A tyrosine on one of the target's strands is the most distinctive residue of this site, an aromatic ring among isoleucine and leucine side chains. The target is a HEPN domain-containing protein, and a 94-residue minibinder meets it with its third and fourth helices. Every structure and binding outcome described here is computed rather than measured.

Target sequence: MEQARKELNIAKHLLDITATLVVDPKIYSSIFEHLYKSASYCIKEFLEKEYREGNIKFLPENEDLLLGFFIENYGERFDLPEDILRKLKEMVELRAIQKESIHAGNMEKVIMITKNYKLTTLNKEKLENFKSVVEDLIEKVGKEI

Starting binder, the first running best: GKSELKYQIGLLEKLAALYDPKKKKNKKKAKKELKKLFMKRLKRVEKIVKSLAKNLSEEKRKIVDRFLKTAEKYTKEGDFEKAIEVVDVLLNIV

Folding the sequences together gives this model.
């Protein structure tokens, strides 16, 4: 859990900077990346425990697959609110969009546009919501590590 | 220049504000005419953006091209707010 909390704290710090300074819109993407890594480290540690205990036969190799696997197979186990599960799934989808998109933004948001001209917006409000989801995830999953 | 670009984007905003989905009479005709006016203004914006983008890196010129094409797509769909949102961030690139 140390790495997961470290990434969350970096994201929190960067969010605090956006409240006091006008910064390069790349900060919004960076905040999301730290939140995504935080969730990934949390889930990875849990799934590694499950693998060591023989509860699963396979451990996905990358963080996108880890999160997808957790959402599909463990959402019911933790009694995760449907809202949290939906937002975790949104984070996985957004990470894929982020990787395939060209980015531009301003002081308030970054806009991501795919080569198929599909628009997705990432702003401070959405990042605050993702932060809350990651905090809840670490709290609930961390109890079972 | 950049002052002219900001002025033309302001005109796009004024055109989008004329669109009221609650006006039932001639809703299809009014939307079609507004799309024509918005697209004509957007082409002016595109010309200015492309002129300002001449000396940008290849990476930034790619951003400009994709964003302008996306603004055209939203204009054709009648989503003028998204078209403006896309063009507005180009002010920070050029």
């Amino acid at each position: 859990m140390e790495q997961a909390r470290k990434e969350l704290n970096i994201a929190k710090h960067l969010l605090d900077i956006t409240a006091t300074l006008v910064v390069d819109p790349k900060i919004y993407s960076s905040i999301f990346e730290h939140l995504y890594k935080s969730a990934s480290y949390c889930i990875k540690e849990f799934l590694e425990k499950e693998y060591r205990e023989g509860n699963i036969k396979f451990l996905p190799e990358n963080e996108d697959l880890l999160l997808g696997f957790f959402i599909e197979n463990y959402g019911e186990r933790f009694d995760l609110p449907e809202d949290i599960l939906r937002k975790l799934k949104e984070m996985v989808e957004l990470r894929a969009i982020q990787k395939e998109s060209i980015h531009a933004g301003n002081m308030e948001k970054v806009i991501m546009i795919t080569k198929n001209y599909k628009l997705t917006t990432l702003n401070k409000e959405k990042l605050e919501n993702f932060k809350s989801v990651v905090e809840d995830l670490i709290e609930k999953v961390g109890k079972e590590i | 220049g950049k002052s002219e670009l900001k002025y033309q984007i302001g005109l796009l905003e004024k055109l989008a504000a004329l669109y009221d989905p609650k006006k039932k009479k001639n809703k299809k005709k009014a939307k079609k005419e507004l799309k024509k006016l918005f697209m004509k203004r957007l082409k002016r914006v595109e010309k200015i953006v492309k002129s300002l983008a001449k000396n940008l890196s290849e990476e930034k010129r790619k951003i400009v091209d994709r964003f302008l094409k996306t603004a055209e797509k939203y204009t054709k769909e009648g989503d003028f707010e998204k078209a403006i949102e896309v063009v507005d961030v180009l002010l920070n690139i050029v």

## Candidate 1: positions 70 and 85

Q: How would you characterise the impact of threonine 70 to valine, with glutamate 85 to tyrosine, on the bound state?

A: It is predicted to be greatly destabilised, and neither substitution is kept. The binder's Thr70, on helix 3, rests against target Ile113 and Tyr117. Its Glu85, on helix 4, touches target Ile111 and forms a salt bridge with Lys109. The variant has no reliable bound structure, and the loss cannot be assigned to either substitution alone.

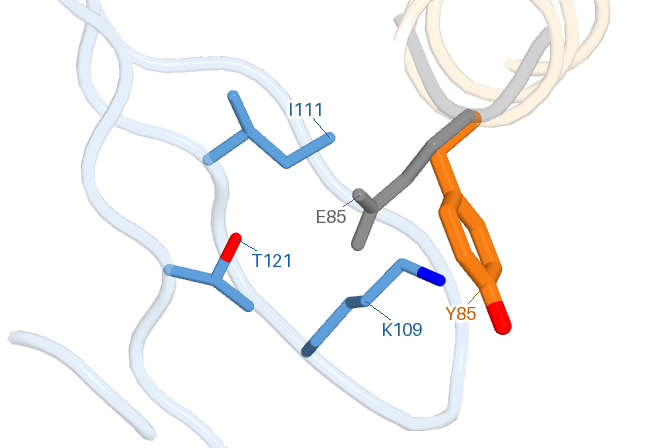
Glutamate 85 to tyrosine is laid onto the earlier pose, with the old side chain gray, the new one orange, and target Lys109, Ile111 and Thr121 blue. Only one of the repeated predictions is pictured each time, with dashes for its possible hydrogen bonds; the text follows the consensus of the predictions, so the two can differ.

## Candidate 2: position 89

Q: What's the verdict on valine 89 to leucine?

A: Unfavourable, with far weaker predicted binding, so valine stays. On helix 4, Val89 sits against target Ala104, Gly105 and Ile111, whereas the leucine variant cannot be placed with confidence. Alanine and glycine let a helix approach closely, which may leave little room for a longer side chain.

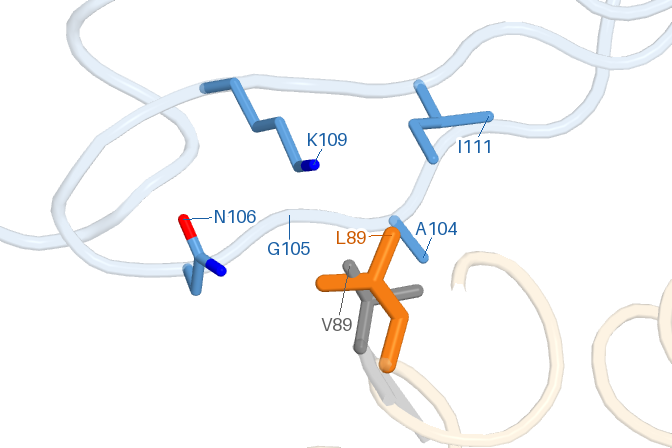
Valine 89 to leucine is shown with target Ala104, Gly105 and Ile111.

## Candidate 3: position 70

Q: Would ordering threonine 70 to leucine give me a better binder than I have now?

A: No, a much worse one is predicted, and threonine remains. Its fit against target Ile113 and Tyr117 gives way to an uncertain complex. Those neighbours could suit a hydrophobic group, so leucine's size or the missing hydroxyl is the likelier problem.

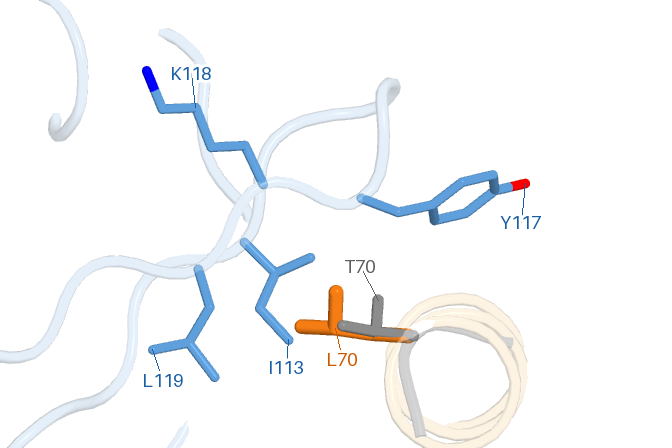
Threonine 70 to leucine is overlaid on the earlier pose near target Ile113, Tyr117 and Leu119.

## Candidate 4: position 74

Q: Does the tyrosine 74 to glutamate variant retain less affinity for the target than the running best?

A: Yes, it is predicted to retain far less and is dropped. Tyr74, on helix 3, lies against target Leu119, and no dependable binding mode emerges with glutamate. A short, charged side chain is probably a poor replacement for a ring covering a hydrophobic leucine.

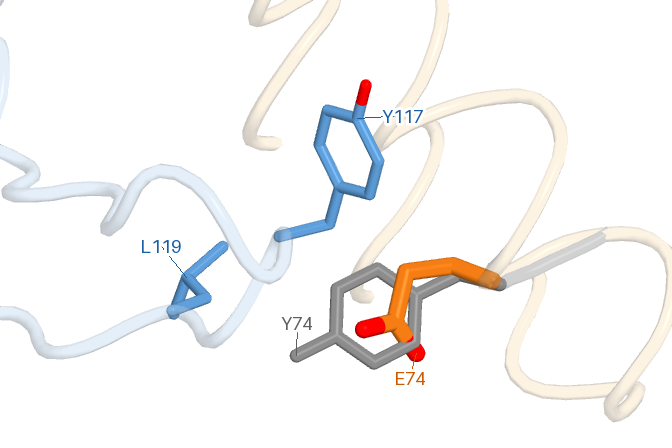
Tyrosine 74 to glutamate is overlaid on the earlier pose beside target Tyr117 and Leu119.

## Candidate 5: position 69

Q: Would you estimate that lysine 69 to arginine improves, impairs or maintains binding?

A: It likely maintains predicted binding, and the running best stands. From helix 3, either residue leans on target Tyr117. Both offer a long chain with a positive tip, which may be why the exchange matters so little.

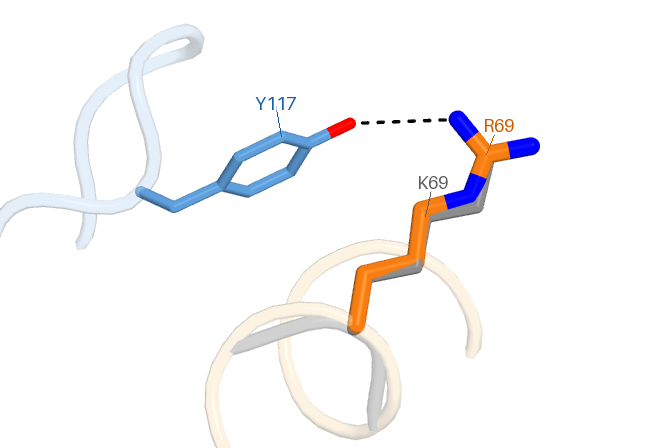
Lysine 69 to arginine appears beside target Tyr117.

## Candidate 6: position 67

Q: How does phenylalanine 67 to aspartate affect the bound state?

A: The modelled bound state is severely destabilised, so aspartate is rejected. Phe67 reaches from helix 3 into a patch formed by target Ile102, Ala104, Ile111 and Ile113. The aspartate variant finds no convincing placement, plausibly because burying a carboxylate there strips away its water without supplying a polar partner.

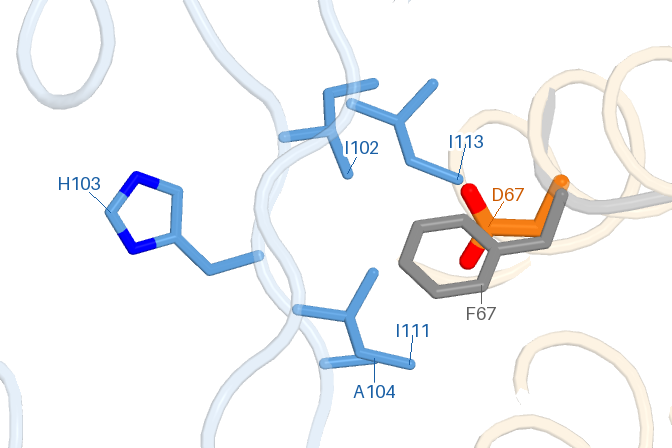
Phenylalanine 67 to aspartate is overlaid on the earlier pose among target Ile102, Ala104, Ile111 and Ile113.

## Candidate 7: position 93

Q: What's the verdict on isoleucine 93 to threonine?

A: Favourable: predicted binding improves, and this becomes the running best. The helix 4 residue only grazes target Ala104, before and after, so the contacts do not explain the gain. A smaller, more polar side chain may simply suit the edge of the interface.

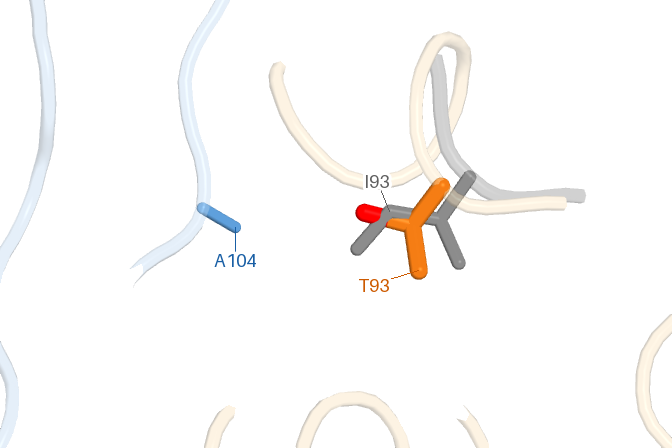
Isoleucine 93 to threonine is shown near target Ala104.

## Candidate 8: position 86

Q: Would ordering valine 86 to isoleucine give me a better binder?

A: No, an equivalent binder is expected, so valine is kept. Val86, on helix 4, touches target Ile113, and isoleucine reaches Leu119 as well. Hydrogen bonds also appear from binder Tyr74 to the target's Leu119 backbone and from binder Glu85 to target Thr121. The extra carbon seems to fit, but added contacts need not mean a better design.

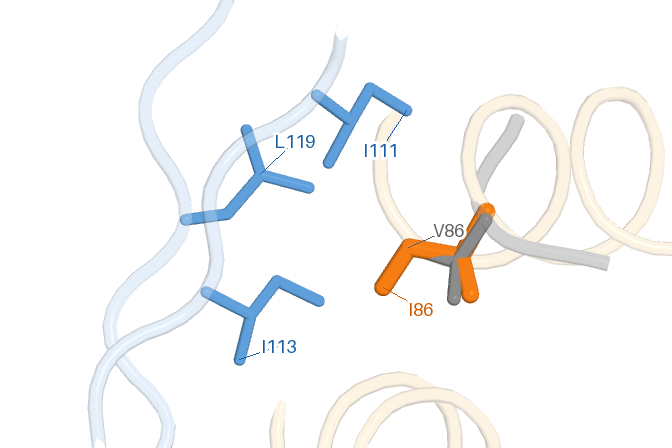
Valine 86 to isoleucine is shown with target Ile111, Ile113 and Leu119.

## Candidate 9: position 69

Q: Does the lysine 69 to leucine variant retain less affinity than the running best?

A: No, its predicted affinity is about the same, and lysine stays. Leucine takes over the contact with target Tyr117, suggesting that a positive charge is not needed here.

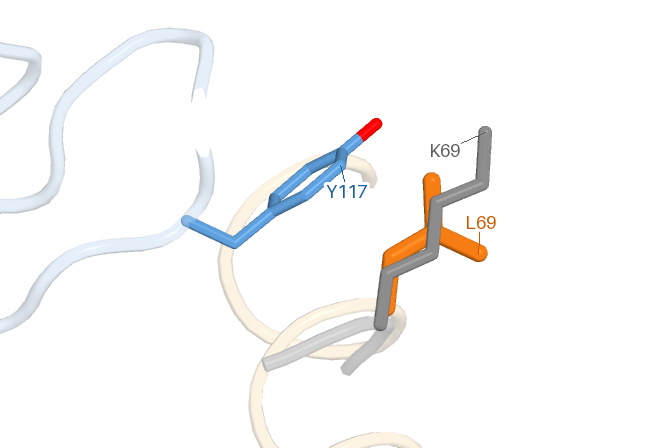
Lysine 69 to leucine appears next to target Tyr117.

## Candidate 10: position 69

Q: Is lysine 69 to valine likely to improve, impair or maintain binding?

A: It is expected to maintain binding, leaving the running best unchanged. Even this short, branched side chain reaches target Tyr117 as lysine does, so length appears to matter as little as charge.

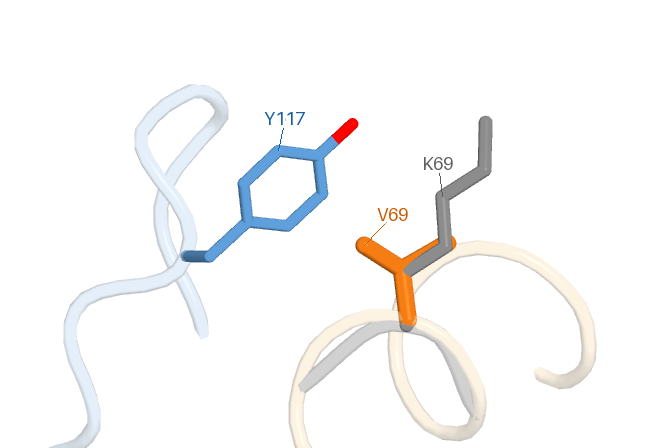
Lysine 69 to valine is shown against target Tyr117.

## Candidate 11: position 86

Q: How would you characterise the impact of valine 86 to glutamate on the bound state?

A: It is strongly destabilised in the prediction, and the substitution is discarded. Valine contacts target Ile113, while glutamate leaves the binder without a trustworthy position. Since isoleucine is tolerated, the trouble is probably a charge in hydrophobic surroundings more than added size.

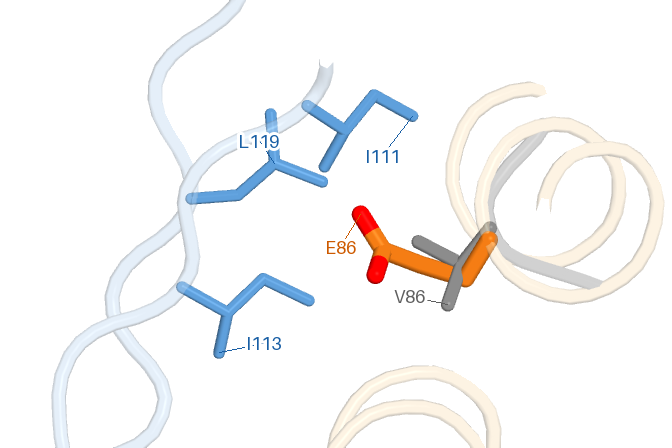
Valine 86 to glutamate is overlaid on the earlier pose near target Ile111, Ile113 and Leu119.

## Candidate 12: position 70

Q: What's the verdict on threonine 70 to tryptophan?

A: Unfavourable, with much weaker computed binding, so threonine stays. In the running best, Thr70 rests on target Ile113, but with tryptophan the complex is poorly defined. Together with the leucine result, this suggests a space too tight for large side chains.

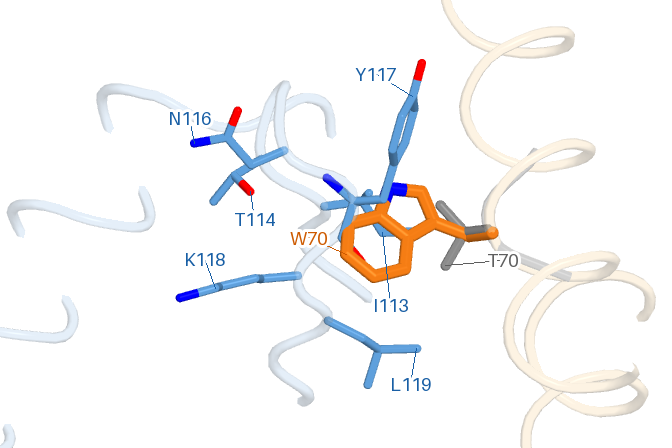
Threonine 70 to tryptophan is overlaid on the earlier pose beside target Ile113, Tyr117 and Leu119.

## Candidate 13: positions 67 and 85

Q: Would ordering phenylalanine 67 to leucine together with glutamate 85 to glutamine give me a better binder than I have now?

A: Yes, a better binder is predicted, and both substitutions enter the running best. Leu67 keeps the contact with target Ala104 but gives up those with Ile102, Ile111 and Ile113. Gln85 loses glutamate's salt bridge to target Lys109 and its packing there and on Ile111. Instead it makes a backbone hydrogen bond to Lys109, touches target Leu119 and hydrogen-bonds to Thr121.

Elsewhere, binder Lys73 and Tyr74 gain hydrogen bonds to the target backbone at Tyr117 and Leu119 respectively, and binder Lys82 meets Leu119. The helices may be settling more favourably along that strand, though neither substitution can take the credit alone.

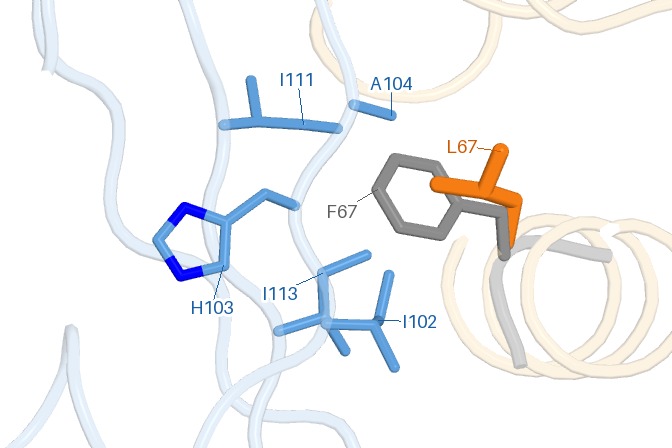
Phenylalanine 67 to leucine is shown with target Ile102, Ala104, Ile111 and Ile113.

## Candidate 14: position 89

Q: Does the valine 89 to isoleucine variant retain less affinity for the target than the running best?

A: Yes, far less by prediction, and it is not carried forward. Isoleucine keeps valine's contacts with target Ala104, Gly105 and Ile111 and adds Asn106 and Lys109. However, binder Gln85 loses its backbone hydrogen bond to Lys109, while binder Asp88 loses its backbone hydrogen bond to Asn106 and its salt bridge with Lys109. The extra bulk seems to push these polar partners apart.

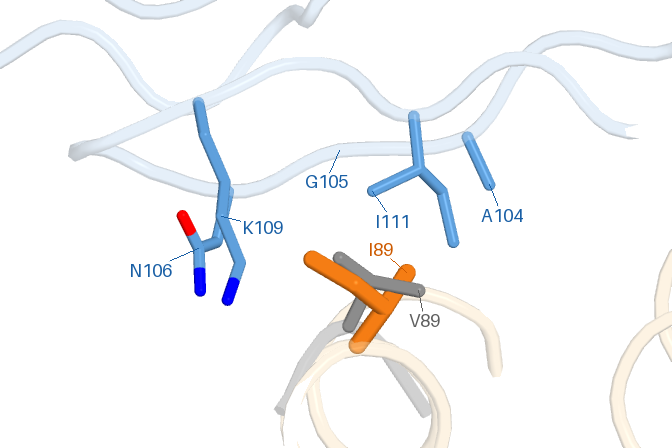
Valine 89 to isoleucine appears among target Ala104, Gly105, Asn106, Lys109 and Ile111.

## Candidate 15: position 63

Q: Would you estimate that isoleucine 63 to methionine improves, impairs or maintains binding?

A: It is predicted to impair binding, so isoleucine remains. Both residues touch target Ile102 from helix 3, and in the variant binder Leu67 reaches Ile102 too. The contacts do not account for the decline, although methionine's flexible chain may cost more to hold still.

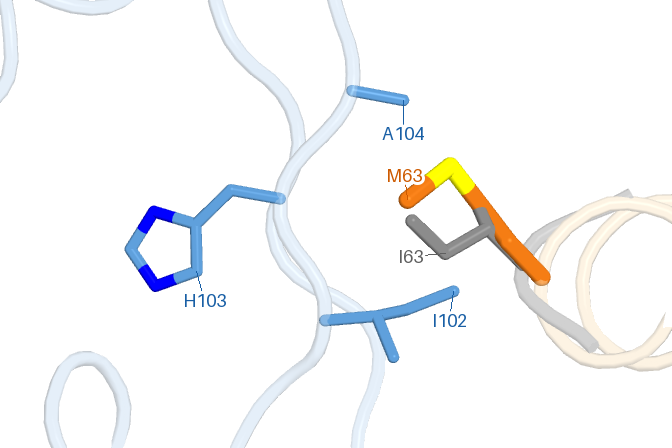
Isoleucine 63 to methionine is shown near target Ile102, His103 and Ala104.

## Candidate 16: position 66

Q: What does arginine 66 to valine do to the bound state?

A: The modelled bound state is stabilised, giving a new running best. Arg66, on helix 3, stretches across target Ile102, Ile113, Thr114, Lys115 and Tyr117 and hydrogen-bonds to the Ile113 backbone. Valine keeps only the packing against Ile102, Ile113 and Tyr117. Binder Ile63 also parts from target Ile102, and binder Val86 from target Ile113. Despite these losses, a compact nonpolar group may suit the patch better than a long, charged one that must be immobilised and partly dehydrated.

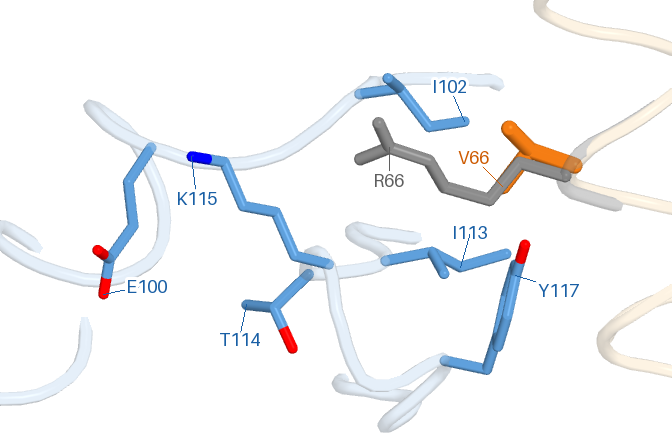
Arginine 66 to valine is shown with target Ile102, Ile113, Thr114, Lys115 and Tyr117.

## Candidate 17: position 89

Q: What's the verdict on valine 89 to leucine in the present running best?

A: Unfavourable again, with far weaker predicted binding, and valine is retained. Valine now touches target Gly105 and Ile111, to which leucine adds Ala104 and Asn106. On the binder's helix 3, Thr70 shifts from target Ile113 to Leu119. Binder Lys73 loses its hydrogen bond to the target backbone at Tyr117, and binder Tyr74 bonds there instead of at Leu119. Extra bulk at position 89 appears to shift the neighbouring helix along the target.

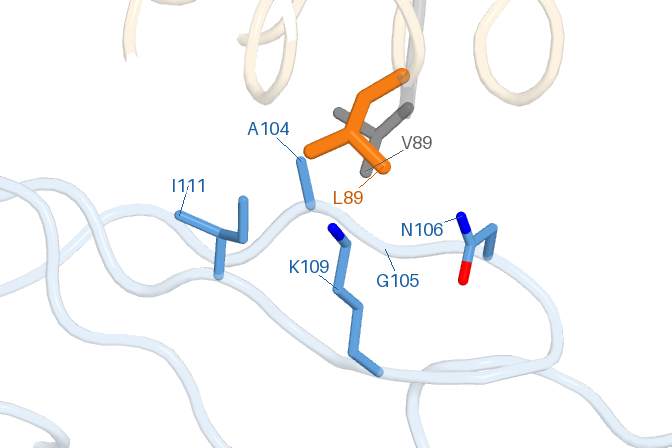
Valine 89 to leucine appears beside target Ala104, Gly105, Asn106 and Ile111.

## Candidate 18: position 69

Q: Would ordering lysine 69 to arginine now give me a better binder?

A: No, the prediction is for an equivalent one, so lysine stays. Arginine preserves the packing against target Tyr117 and adds a hydrogen bond to it. That bond may do little more than replace one with water.

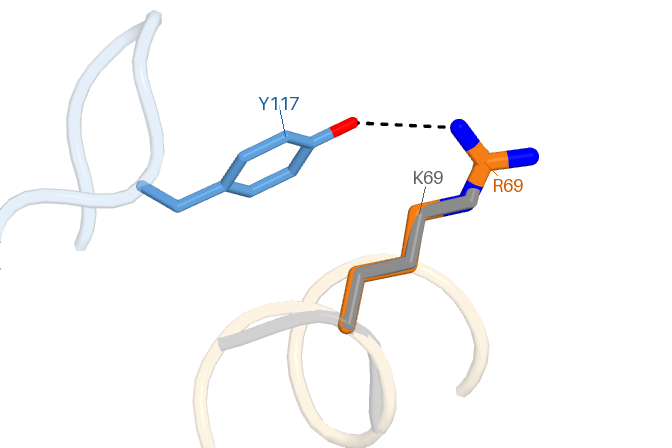
Lysine 69 to arginine is shown alongside target Tyr117.

## Candidate 19: position 85

Q: Does the glutamine 85 to phenylalanine variant retain less affinity than the running best?

A: Yes, its computed affinity is far lower, and glutamine is kept. Gln85 touches target Leu119 and hydrogen-bonds with Lys109 and Thr121, whereas phenylalanine yields no credible complex. The ring cannot replace the bond to Thr121 and may be too bulky. Crowding would also fit the earlier tyrosine result, although that candidate carries a second substitution.

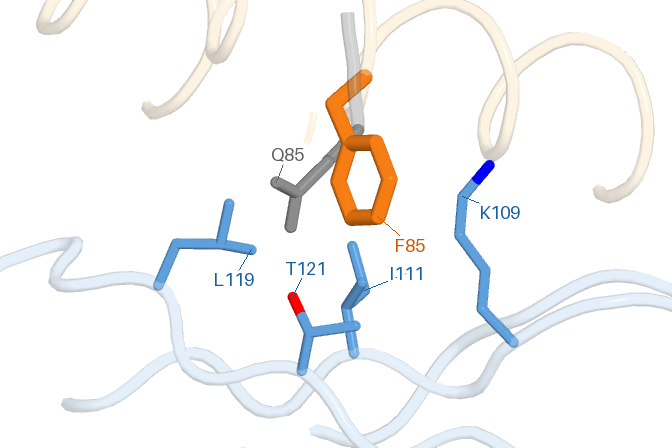
Glutamine 85 to phenylalanine is overlaid on the earlier pose near target Lys109, Ile111, Leu119 and Thr121.

## The final design

The overall best is candidate 16, which is predicted to bind far better than the start, with a confidently modelled interface. It carries arginine 66 to valine, phenylalanine 67 to leucine, glutamate 85 to glutamine and isoleucine 93 to threonine.

Final binder: GKSELKYQIGLLEKLAALYDPKKKKNKKKAKKELKKLFMKRLKRVEKIVKSLAKNLSEEKRKIVDVLLKTAEKYTKEGDFEKAIQVVDVLLNTV

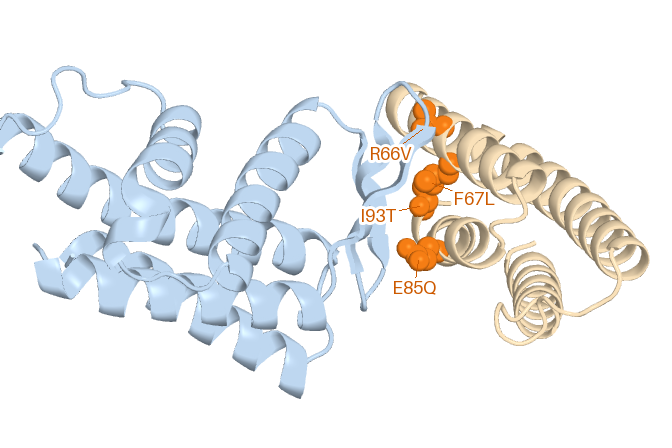
The whole final complex shows the target in pale blue and the binder in pale orange, with side chains that differ from the start as orange spheres.

## What this target wants

The predictions favour modestly sized side chains against the target's hydrophobic strands. On binder helix 3, that means valine at 66, a nonpolar residue at 67 and a small threonine at 70, with isoleucine preferred to methionine at 63. On helix 4, position 86 accepts valine or isoleucine, while position 89, facing target Gly105 and Ile111, strongly prefers valine to residues even one carbon larger.

Around this core, the favoured models have binder Lys73, Tyr74 and Asn92 hydrogen-bonding to the target backbone, binder Gln85 bonding to target Thr121, and binder Asp88 pairing with target Lys109. Of these positions, only 74 and 85 are tested directly, and glutamine's benefit is seen only together with leucine at 67. At the margins, threonine is preferred to isoleucine at 93, and position 69 accepts every residue tried.

The predictions argue against negative charge at 67, 74 or 86, extra bulk at 70 or 89, and an aromatic ring at 85. They favour a close fit that preserves the surrounding hydrogen bonds over simply adding contacts.